User: I want to understand what makes a small binder better against one site on an antitoxin. The site is a chemical patchwork: greasy and aromatic surface beside charged and polar side chains, then a stretch of glycine and alanine that offers a binder little except its backbone. How does one protein satisfy all of that? Here are the two chains I have.

Target, the antitoxin (possibly one domain of it): MTVTAMRQAKQGKDDHSPVVAAFWDFSAGREKLSEAERLQQIRDGFAADLVQAVKATFTLPERSLETLLNASISTLERRRRERKVLDPVASERLDRIAMVCQLAEDVFESRQAAAEWMSRANRSLGDQAPIMLCETEIGAKQVRRVLNALDWGGAA

Starting binder, 83 residues: SHDEENKKLFIELRDELYKKLRESGGDQNEIFLVGRDKVQILRRKARDDIDNDDDLDDDEKEELYEKFHERKKQLKQDLVFFS

The two are predicted to dock like this:
Amino acid sequence: MTVTAMRQAKQGKDDHSPVVAAFWDFSAGREKLSEAERLQQIRDGFAADLVQAVKATFTLPERSLETLLNASISTLERRRRERKVLDPVASERLDRIAMVCQLAEDVFESRQAAAEWMSRANRSLGDQAPIMLCETEIGAKQVRRVLNALDWGGAA
Amino acid sequence: SHDEENKKLFIELRDELYKKLRESGGDQNEIFLVGRDKVQILRRKARDDIDNDDDLDDDEKEELYEKFHERKKQLKQDLVFFS
């Protein structure tokens, strides 16, 4: 059994949650969009179902989720039940989170490792979890700067 | 073999980095960067050893480069998930 086959089997066991897969599929889809397409999608609003995807992927307490998306849990849950979209502020924050997470996935070469790193308090970022810094564009720039410094490069 | 030597070096490096994470409350990002620098040294040595091996054809060399890359990926994940 090759090293690659063993690693694929291990990762397959750990990626069972369809809600977590939905976040990473949303995130992967963003990389191929033009800026105009991203702007239009933010204006149209993302499906409120993505709130649970973010919560599950990063194991966020409800208060952290409210801070990150600038909305109460009751508002987010109501929009999800009614199959409505998120407002532009929450949608812009989701777009920003997804873009930072694509960089994290590239750096760590694992969705699970990227999620773990994004969720853990980080000394280089003032002991804040990187995901929470994505609340603002300036915080997200700090996260990107750290991620770029951590990049080991692509080629062997 | 080249792969067996590289495997041994990666295991030794992982264990060294784990020790640093345990001993001093080491900053996980700082230790990750130490890993990057040490892997760059291992990469130069491994590529020189593989490139200079006249018994290997081009396909065999490429397979060994790929195996090195997979070990690098595994080390990155091991450091993130250290507990």
């Amino acid at each position: 059994m090759t090293v690659t086959a063993m690693r694929q089997a291990k990762q397959g066991k750990d990626d069972h949650s369809p809600v977590v897969a939905a976040f990473w599929d949303f995130s992967a889809g963003r990389e191929k969009l033009s800026e105009a397409e991203r702007l239009q999608q933010i204006r149209d609003g993302f499906a409120a179902d993505l709130v649970q995807a973010v919560k599950a992927t990063f194991t966020l307490p409800e208060r952290s989720l409210e801070t990150l998306l600038n909305a109460s849990i009751s508002t987010l849950e109501r929009r999800r039940r009614e199959r409505k979209v998120l407002d532009p502020v929450a949608s812009e924050r989701l777009d920003r989170i997804a873009m930072v997470c694509q960089l994290a996935e590239d750096v760590f070469e694992s969705r699970q490792a990227a999620a773990e790193w994004m969720s853990r308090a980080n000394r280089s970022l003032g002991d804040q979890a990187p995901i929470m810094l994505c609340e603002t564009e300036i915080g997200a720039k700090q996260v990107r700067r750290v991620l770029n410094a951590l990049d080991w490069g692509g080629a062997a | 073999s080249h792969d067996e030597e590289n495997k041994k070096l990666f295991i030794e490096l992982r264990d060294e980095l784990y020790k640093k994470l345990r001993e001093s409350g080491g900053d996980q990002n700082e230790i990750f960067l130490v890993g990057r620098d040490k892997v760059q040294i291992l990469r130069r040595k491994a590529r020189d050893d593989i490139d200079n091996d006249d018994d290997l054809d081009d396909d065999e060399k490429e397979e060994l480069y790929e195996k090195f890359h997979e070990r690098k990926k595994q080390l990155k994940q091991d450091l993130v998930f250290f507990s």

Advisor: The starting binder meets the site with its second and third helices. The binder's F32, L33, V39, L75 and L79 cover the greasy part, mostly the target's L150 and W152, while N29, R36, H69 and K76 supply hydrogen bonds. One caution applies throughout: the structures and the changes in binding alike are predicted, not measured. I'll compare every step with the reference, the best design so far.

User: Step 1, then: R47→K + E70→D. R47, on helix 2, hydrogen-bonds to the backbone of the target's A156 and packs against that residue. E70, on helix 3, has no steady contact. Is this pair likely to be harmful to binding?

Advisor: No, likely neutral. The prediction puts it about level with the reference, which stays as it was. K47 loses the contact with A156, and D70 touches nothing, as E70 did. Both swaps preserve charge, and the contact R47 made at the edge of the site was perhaps worth little.

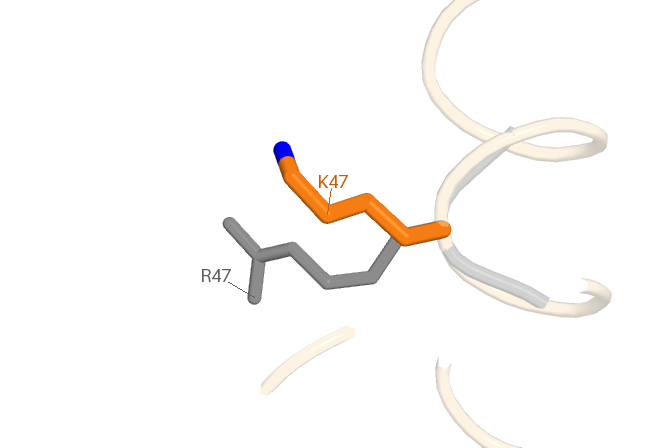
Close-up of R47→K, with the old side chain gray, the new one orange and target residues blue wherever they are drawn; here none is close enough to appear. Dashes in these pictures mark polar contacts in a single prediction; the text goes by what most predictions agree on, which may be fewer bonds.

User: Step 2 is R43→M + L79→H. R43, on helix 2, packs on the target's A156, and L79, on helix 3, packs on its W152. What happens to binding of the antitoxin when the binder carries both?

Advisor: Binding probably deteriorates, and by a large margin, so neither swap is kept. The model finds no arrangement it trusts, so the new contacts can't be read. One plausible reason is that histidine is more polar than leucine and suits the greasy face of W152 less well. The pair was tried together, though, so the blame can't be divided.

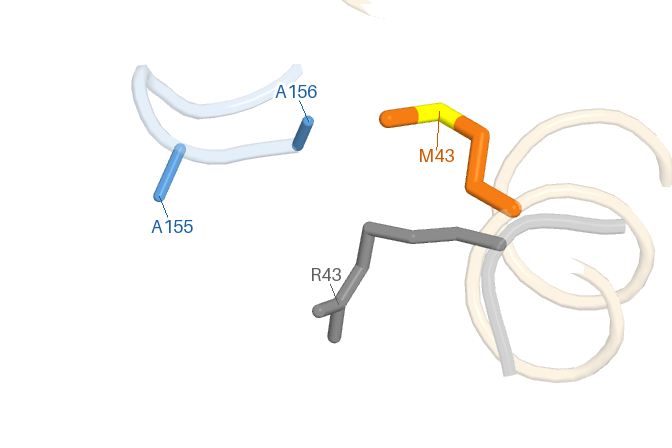
Close-up of R43→M beside the target's A155 and A156.

User: Step 3 changes four residues: R36→Q + R47→W + L75→F + K76→R. On helix 2, R36 hydrogen-bonds to the backbone of the target's A149 and packs on W152, while R47 holds A156. On helix 3, L75 packs on W152. K76 bonds to the backbone of V107, packs on F108 and W152, and pairs its charge with E109. In what direction, if any, would this move binding?

Advisor: Downward, and far, by prediction. The reference is unchanged. The modelled pose is too uncertain to show what the new side chains touch. All four old residues were in contact with the target, so a likely reason is simply that too much of the interface changes at once. Nothing here singles out a culprit.

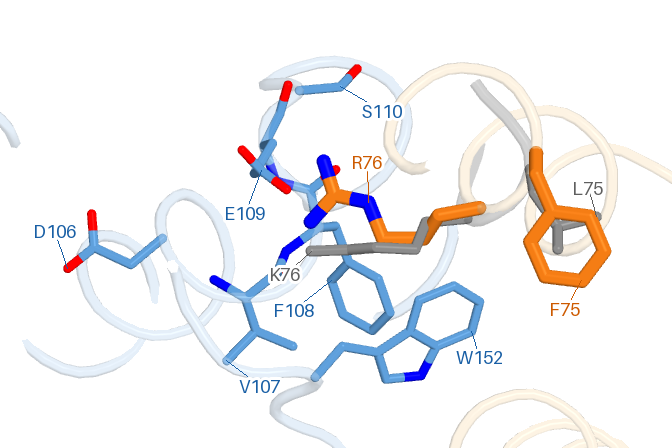
Close-up of L75→F and K76→R near the target's V107, F108, E109 and W152.

User: Step 4: L9→K + N29→D + F32→L + R36→K. L9, on helix 1, touches nothing. The others are on helix 2. N29 hydrogen-bonds to the target's W117, N122 and S124 and packs on L150. F32 packs on F108, L150 and W152, with a backbone hydrogen bond to W152. R36 is as before. Is this set likely to be harmful?

Advisor: No, likely beneficial, and the predicted gain is large. All four swaps enter the reference. D29 keeps its three hydrogen bonds, and L32 keeps L150 and the backbone bond while giving up its other packing. K36 now reaches the backbone of both A149 and D151, which may be part of the gain. Elsewhere, H69 starts packing on G154 and A155, and K76 trades its charge pair with E109 for a bond to the backbone of L150. Q28 loses a hydrogen bond to R120. The credit belongs to the set.

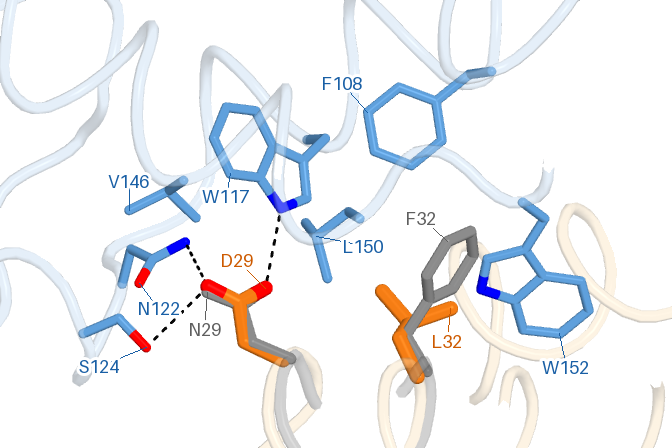
Close-up of N29→D and F32→L among the target's F108, W117, N122, S124, L150 and W152.

User: From that new reference, step 5 is D48→R + F81→L. D48, on helix 2, has no steady contact. F81, near the end of helix 3, packs on the target's Q112, A113 and E116. What happens to binding?

Advisor: Binding probably deteriorates, severely, and both swaps are dropped. The modelled pose shifts, leaving R48 and L81 without steady contacts. R43 loses its bond to the backbone of A156, K76 its bond to that of L150, and V80 its packing on E116. D48→R reverses a charge, but the contacts don't show whether that or the smaller side chain at 81 starts the slide.

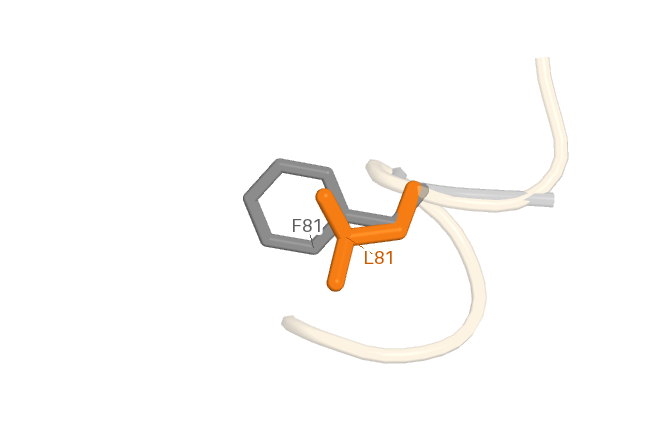
Close-up of F81→L in the shifted pose, where no target residue is close enough to be drawn.

User: Step 6 stays on helix 3: E66→W + H69→Y + F81→Y + F82→V. E66 only grazes the target's A155. H69 hydrogen-bonds to E109 and packs on G154 and A155. F81 packs as before, and F82 just brushes R120. In what direction, if any, does binding move?

Advisor: Downward again, with a large predicted loss, so the reference stands. No reliable pose emerges from which to read new contacts. Bulk is one possible reason, since tryptophan is much larger than glutamate and would sit where the target offers only small residues. With four swaps together, that remains a guess.

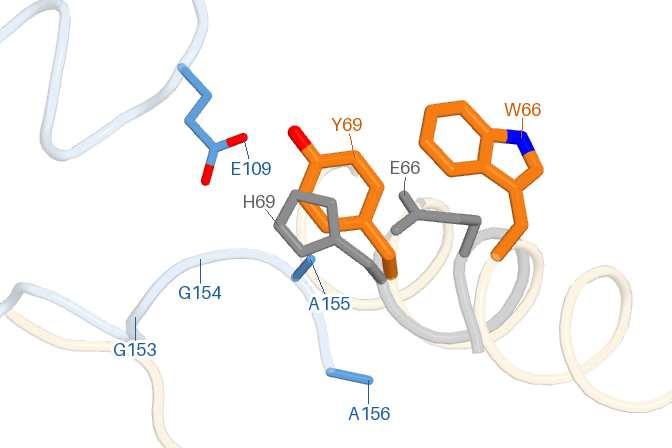
Close-up of E66→W and H69→Y near the target's E109, G153, G154, A155 and A156.

User: Step 7: V39→T + K76→Y. V39, on helix 2, packs on the target's W152. K76, on helix 3, bonds to the backbone of V107 and L150 and packs on F108 and W152. Is the pair likely to be harmful?

Advisor: Yes, likely harmful, and strongly so. Neither is carried forward. The model can't place the altered interface with confidence. Threonine is close to valine in size but more polar, which may suit W152 less. The tyrosine at 76 could matter as much, and the step doesn't separate them.

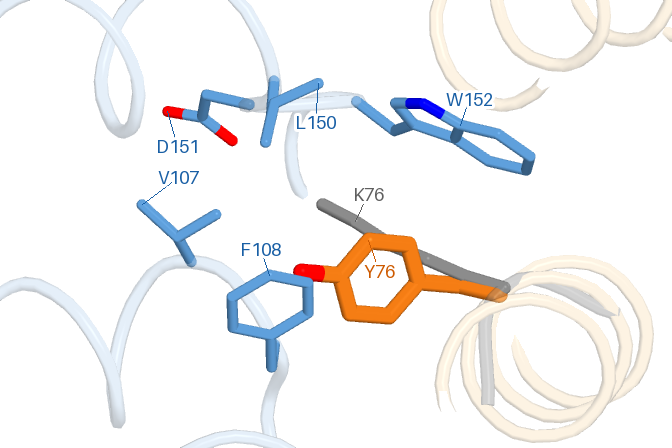
Close-up of K76→Y near the target's V107, F108, L150, D151 and W152.

User: Step 8: K36→V + L75→F. K36 hydrogen-bonds to the backbone of the target's A149 and D151 and packs on W152, where L75 also packs. What happens to binding when the binder carries both?

Advisor: Binding probably deteriorates, again by a wide margin, and the reference keeps K36 and L75. The new contacts are unresolved. Valine's side chain can't form hydrogen bonds, so the two that K36 made would be lost, a likely part of the cost. L75→F may add to it.

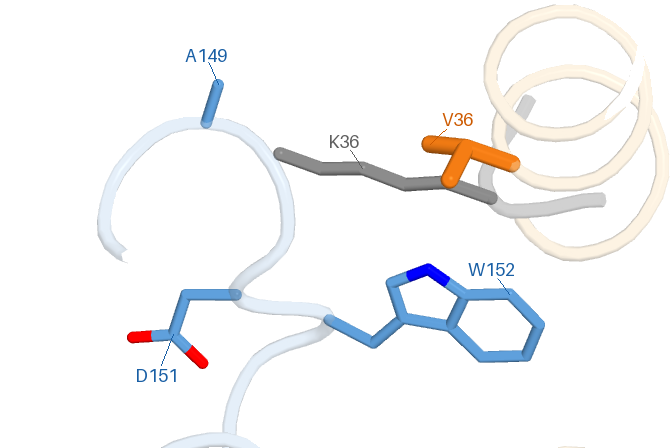
Close-up of K36→V beside the target's A149, D151 and W152.

User: Step 9: D27→N + K36→R + H69→R + F81→D. D27, in the loop before helix 2, packs on the target's R123. K36 and H69 hold the contacts already described, and F81 packs on Q112, A113 and E116. In what direction, if any, would this move binding?

Advisor: Downward, with a large predicted drop, so all four are discarded. No dependable pose comes out. Aspartate at 81 would replace a greasy ring with a negative charge near the target's E116, also negative, which is a reasonable suspect. K36→R only restores the starting residue, and its own effect can't be isolated.

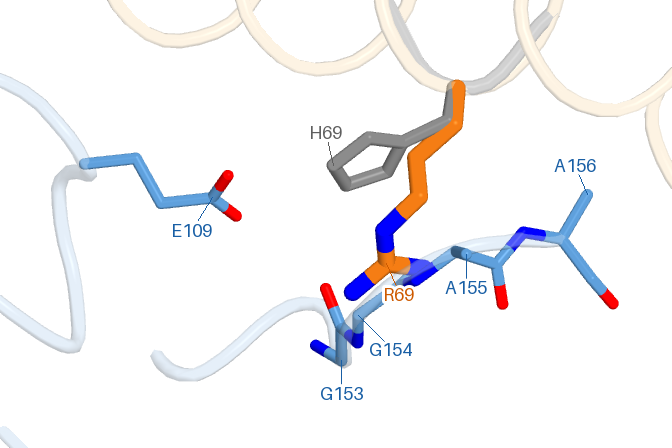
Close-up of H69→R near the target's E109, G153, G154, A155 and A156.

User: Step 10 tries leucine at 81 again in new company: E30→K + F81→L. E30, on helix 2, has no steady contact, and F81 still packs on the target's Q112, A113 and E116. Is this likely to be harmful?

Advisor: No, likely beneficial, and both swaps join the reference. L81 keeps all three of F81's contacts, perhaps because leucine is still greasy. K30 touches nothing. Q28 regains its hydrogen bond to R120 and packs there, and D29 packs on W117, while R43 and K76 lose their bonds to the backbone of A156 and L150. So leucine at 81 isn't ruled out by step 5, where it came with D48→R.

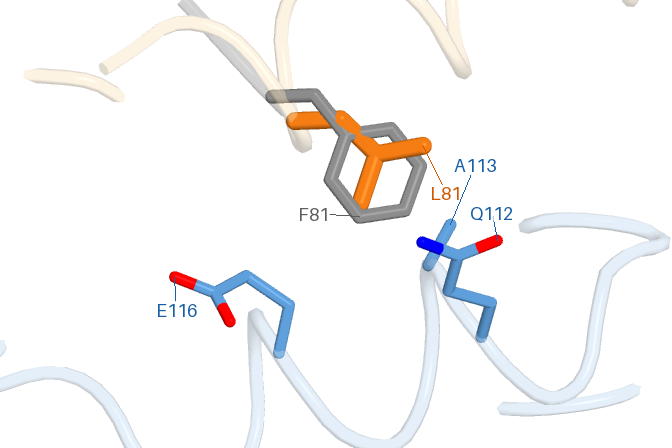
Close-up of F81→L against the target's Q112, A113 and E116.

User: Step 11: K76→L + V80→I, both on helix 3. K76 now bonds to the backbone of the target's V107 and packs on F108 and W152. V80 packs on F108, A113, E116 and W117, with a backbone hydrogen bond to R120. What happens to binding?

Advisor: Binding probably deteriorates, by a large amount, and neither swap is kept. The model offers no trustworthy view of the new contacts. Leucine can pack, but its side chain can't form the hydrogen bond K76 made, which may explain some of the loss. V80→I is a subtler change whose share is unknown.

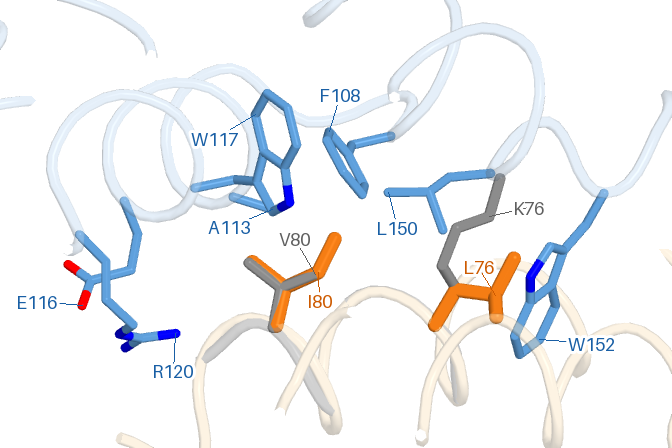
Close-up of K76→L and V80→I near the target's F108, A113, E116, W117, R120 and W152.

User: Step 12: K72→G + L75→F. K72, on helix 3, hydrogen-bonds to the backbone of the target's W152, G153 and G154 and packs on W152. L75 packs on W152 too. In what direction, if any, does binding move?

Advisor: Downward, far below the reference by prediction, so the reference holds. G72 merely grazes W152, while F75 still packs on it. Glycine has no side chain to reach the target's backbone, which probably contributes. Other bonds vanish as well: L32 to W152, K36 to the backbone of A149, and H69 to E109.

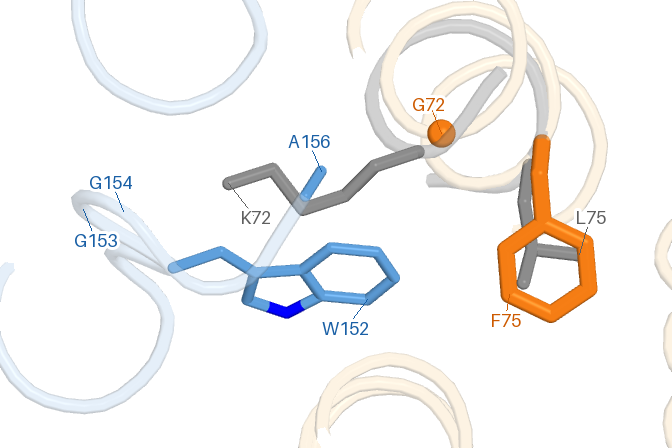
Close-up of K72→G and L75→F beside the target's W152, G153 and G154.

User: Step 13: Q28→L + K73→R. Q28, at the start of helix 2, hydrogen-bonds to the target's R120 and packs on it. K73, on helix 3, packs on E109. Is the pair likely to be harmful?

Advisor: Yes, likely harmful, with a large predicted loss, and both are rejected. The new contacts can't be determined. The old ones don't explain so big a fall, especially as arginine keeps the positive charge beside E109.

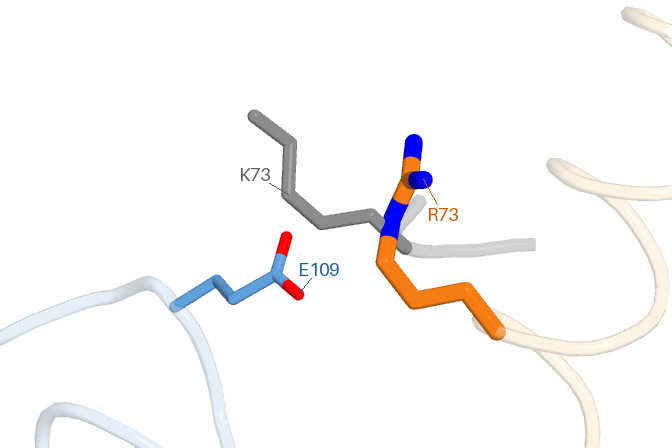
Close-up of K73→R beside the target's E109.

User: Step 14: Q28→V + R47→I. Q28 has the same contacts with the target's R120, and R47 now only skims A156. What happens to binding when the binder carries these?

Advisor: Binding probably improves, and both swaps enter the reference. V28 barely meets R120, so the hydrogen bond there seems dispensable, at least in this combination. I47 packs on A156, a plausible match of greasy side chain to alanine. R43 regains its bond to the backbone of A156, and K76 its bond to that of L150, along with packing on V107. The two swaps share the credit.

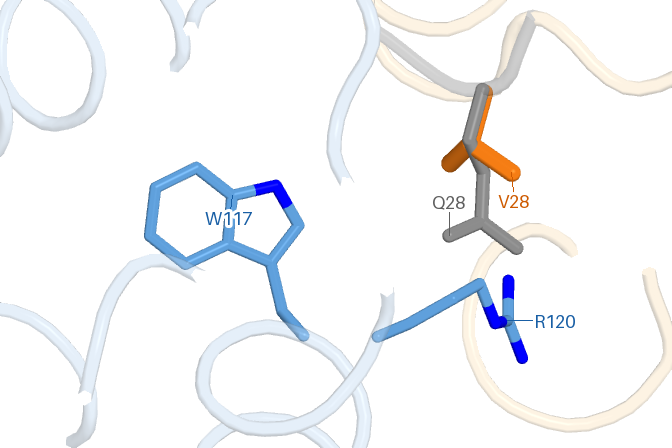
Close-up of Q28→V near the target's W117 and R120.

User: Step 15 looks away from the interface: K9→L + K20→L, both on helix 1 and neither in steady contact with the target. The first restores the starting residue. In what direction, if any, would they move binding?

Advisor: Downward, a plain predicted loss though not among the largest, so both lysines stay. L9 and L20 touch nothing either. The one contact lost is K72's bond to the backbone of G153, which hardly explains the result. The swaps remove two positive charges, but how that would weaken binding isn't visible here.

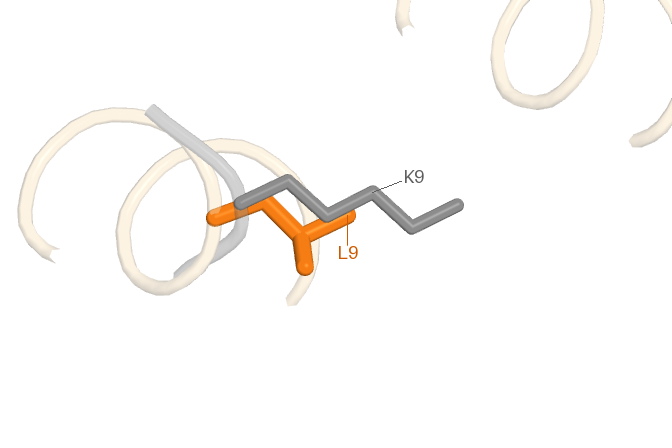
Close-up of K9→L, with no target residue close enough to be drawn.

User: Step 16: L32→Y + L75→I. L32 packs on the target's F108 and L150 and makes a backbone hydrogen bond to W152. L75 packs on W152. Is this likely to be harmful?

Advisor: Yes, likely harmful, and the predicted damage is large. The reference keeps both leucines. No clear picture of the new contacts results. Tyrosine brings a polar hydroxyl to a greasy spot, one possible reason, but L75→I changes at the same time.

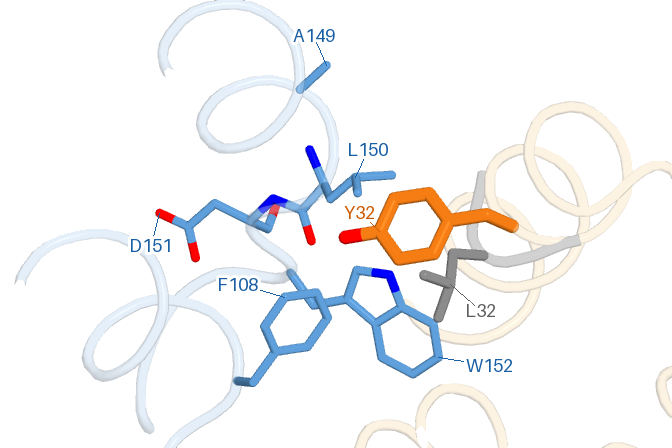
Close-up of L32→Y near the target's F108, A149, L150, D151 and W152.

User: Step 17: L75→I + L79→H. Both leucines, on helix 3, pack on the target's W152. What happens to binding?

Advisor: Binding probably deteriorates, once more by a wide margin, and neither swap survives. The modelled pose is too unsure to interpret. Both changes fall on the cover over W152, and histidine's polarity may again be a poor fit there. L75→I could also contribute.

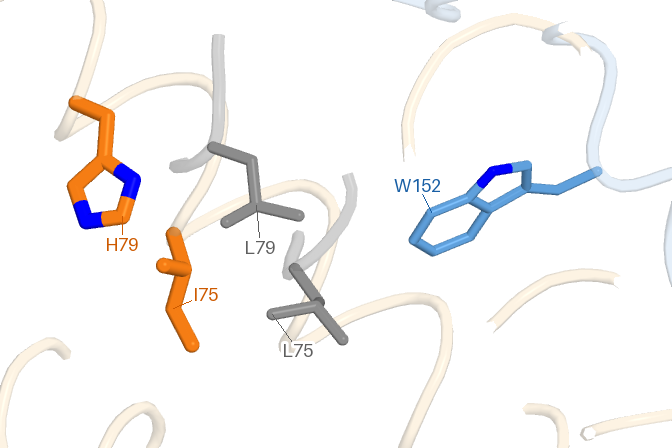
Close-up of L75→I and L79→H around the target's W152.

User: Step 18: L32→N + Q77→K. L32 has the contacts given above. Q77, on helix 3, hydrogen-bonds to the backbone of the target's F108 and E109 and packs on S110 and A113. In what direction, if any, does binding move?

Advisor: Downward, steeply, according to the prediction, so the reference is untouched. The new contacts remain unknown. Asparagine is polar where leucine was greasy, a likely mismatch with F108 and L150. Q77→K may have its own cost.

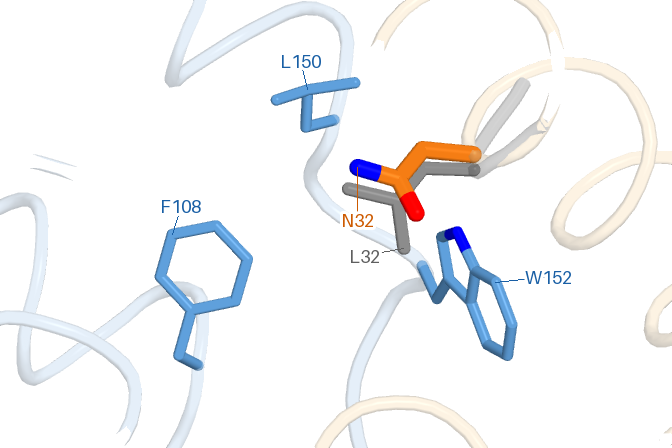
Close-up of L32→N near the target's F108, L150 and W152.

User: Step 19: D29→S + R43→A + Y65→R + L75→M. D29 hydrogen-bonds to the target's W117, N122 and S124 and packs on W117, S124 and L150. R43 bonds to the backbone of A156 and packs there, Y65 on helix 3 packs on A156, and L75 packs on W152. Is the set likely to be harmful?

Advisor: Yes, likely harmful, and heavily. None of the four is adopted. The pose shifts: S29 only brushes R145, V146 and A149, A43 and R65 touch nothing, and M75 still packs on W152. K36 picks up the backbone of N148 and packs on A149, and V28 packs on S124, but D27, L32 and L33 lose contacts with R123, W152 and L150. Serine carries no charge and is shorter than aspartate, which may be why it doesn't hold D29's partners.

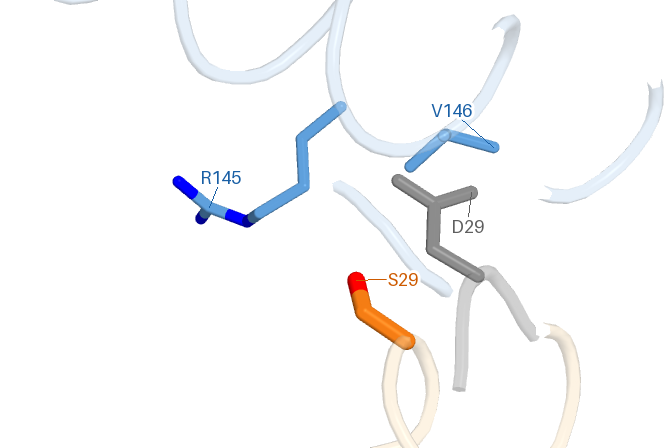
Close-up of D29→S near the target's R145 and V146.

User: So which design ends up best, and what does this target want from a binder?

Advisor: The best is the reference from step 14, predicted to bind far better than the starting design. It carries L9→K, Q28→V, N29→D, E30→K, F32→L, R36→K, R47→I and F81→L.

Final binder: SHDEENKKKFIELRDELYKKLRESGGDVDKILLVGKDKVQILRRKAIDDIDNDDDLDDDEKEELYEKFHERKKQLKQDLVLFS

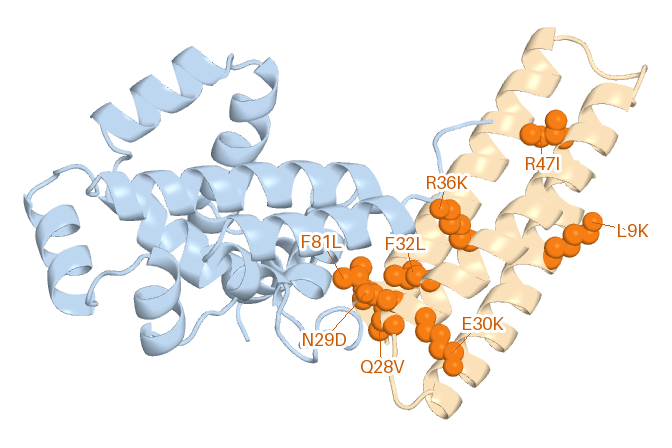
The whole final complex, with the target pale blue, the binder pale orange and the side chains that differ from the start shown as orange spheres.

The predictions favor a greasy cover over the target's W152, L150 and F108, built from the binder's L32, L33, V39, L75 and L79. Position 75 looks demanding: phenylalanine, isoleucine and methionine all appear in steps that lose badly, though never alone. Polar replacements at 32, 39 and 79 fare no better, with the same caveat.

Around that cover, the predictions favor side chains long enough to hydrogen-bond to the target's backbone: K36 to A149 and D151, K72 to the glycines, K76 to V107 and L150, Q77 to F108 and E109, and R43 to A156. Charge alone may not be enough, since K76→R sits in a losing set. D29 suits W117, N122 and S124, and H69 suits E109.

The edges look more forgiving. Valine works at 28, isoleucine at 47 and leucine at 81, each within a winning pair. Yet leucine at 28 and tryptophan at 47 appear in losing sets, so tolerance has limits. What to avoid, then, is putting polar groups against the greasy center, removing the long side chains that reach the backbone, and assuming that a residue without contacts is free to change: step 15 suggests otherwise.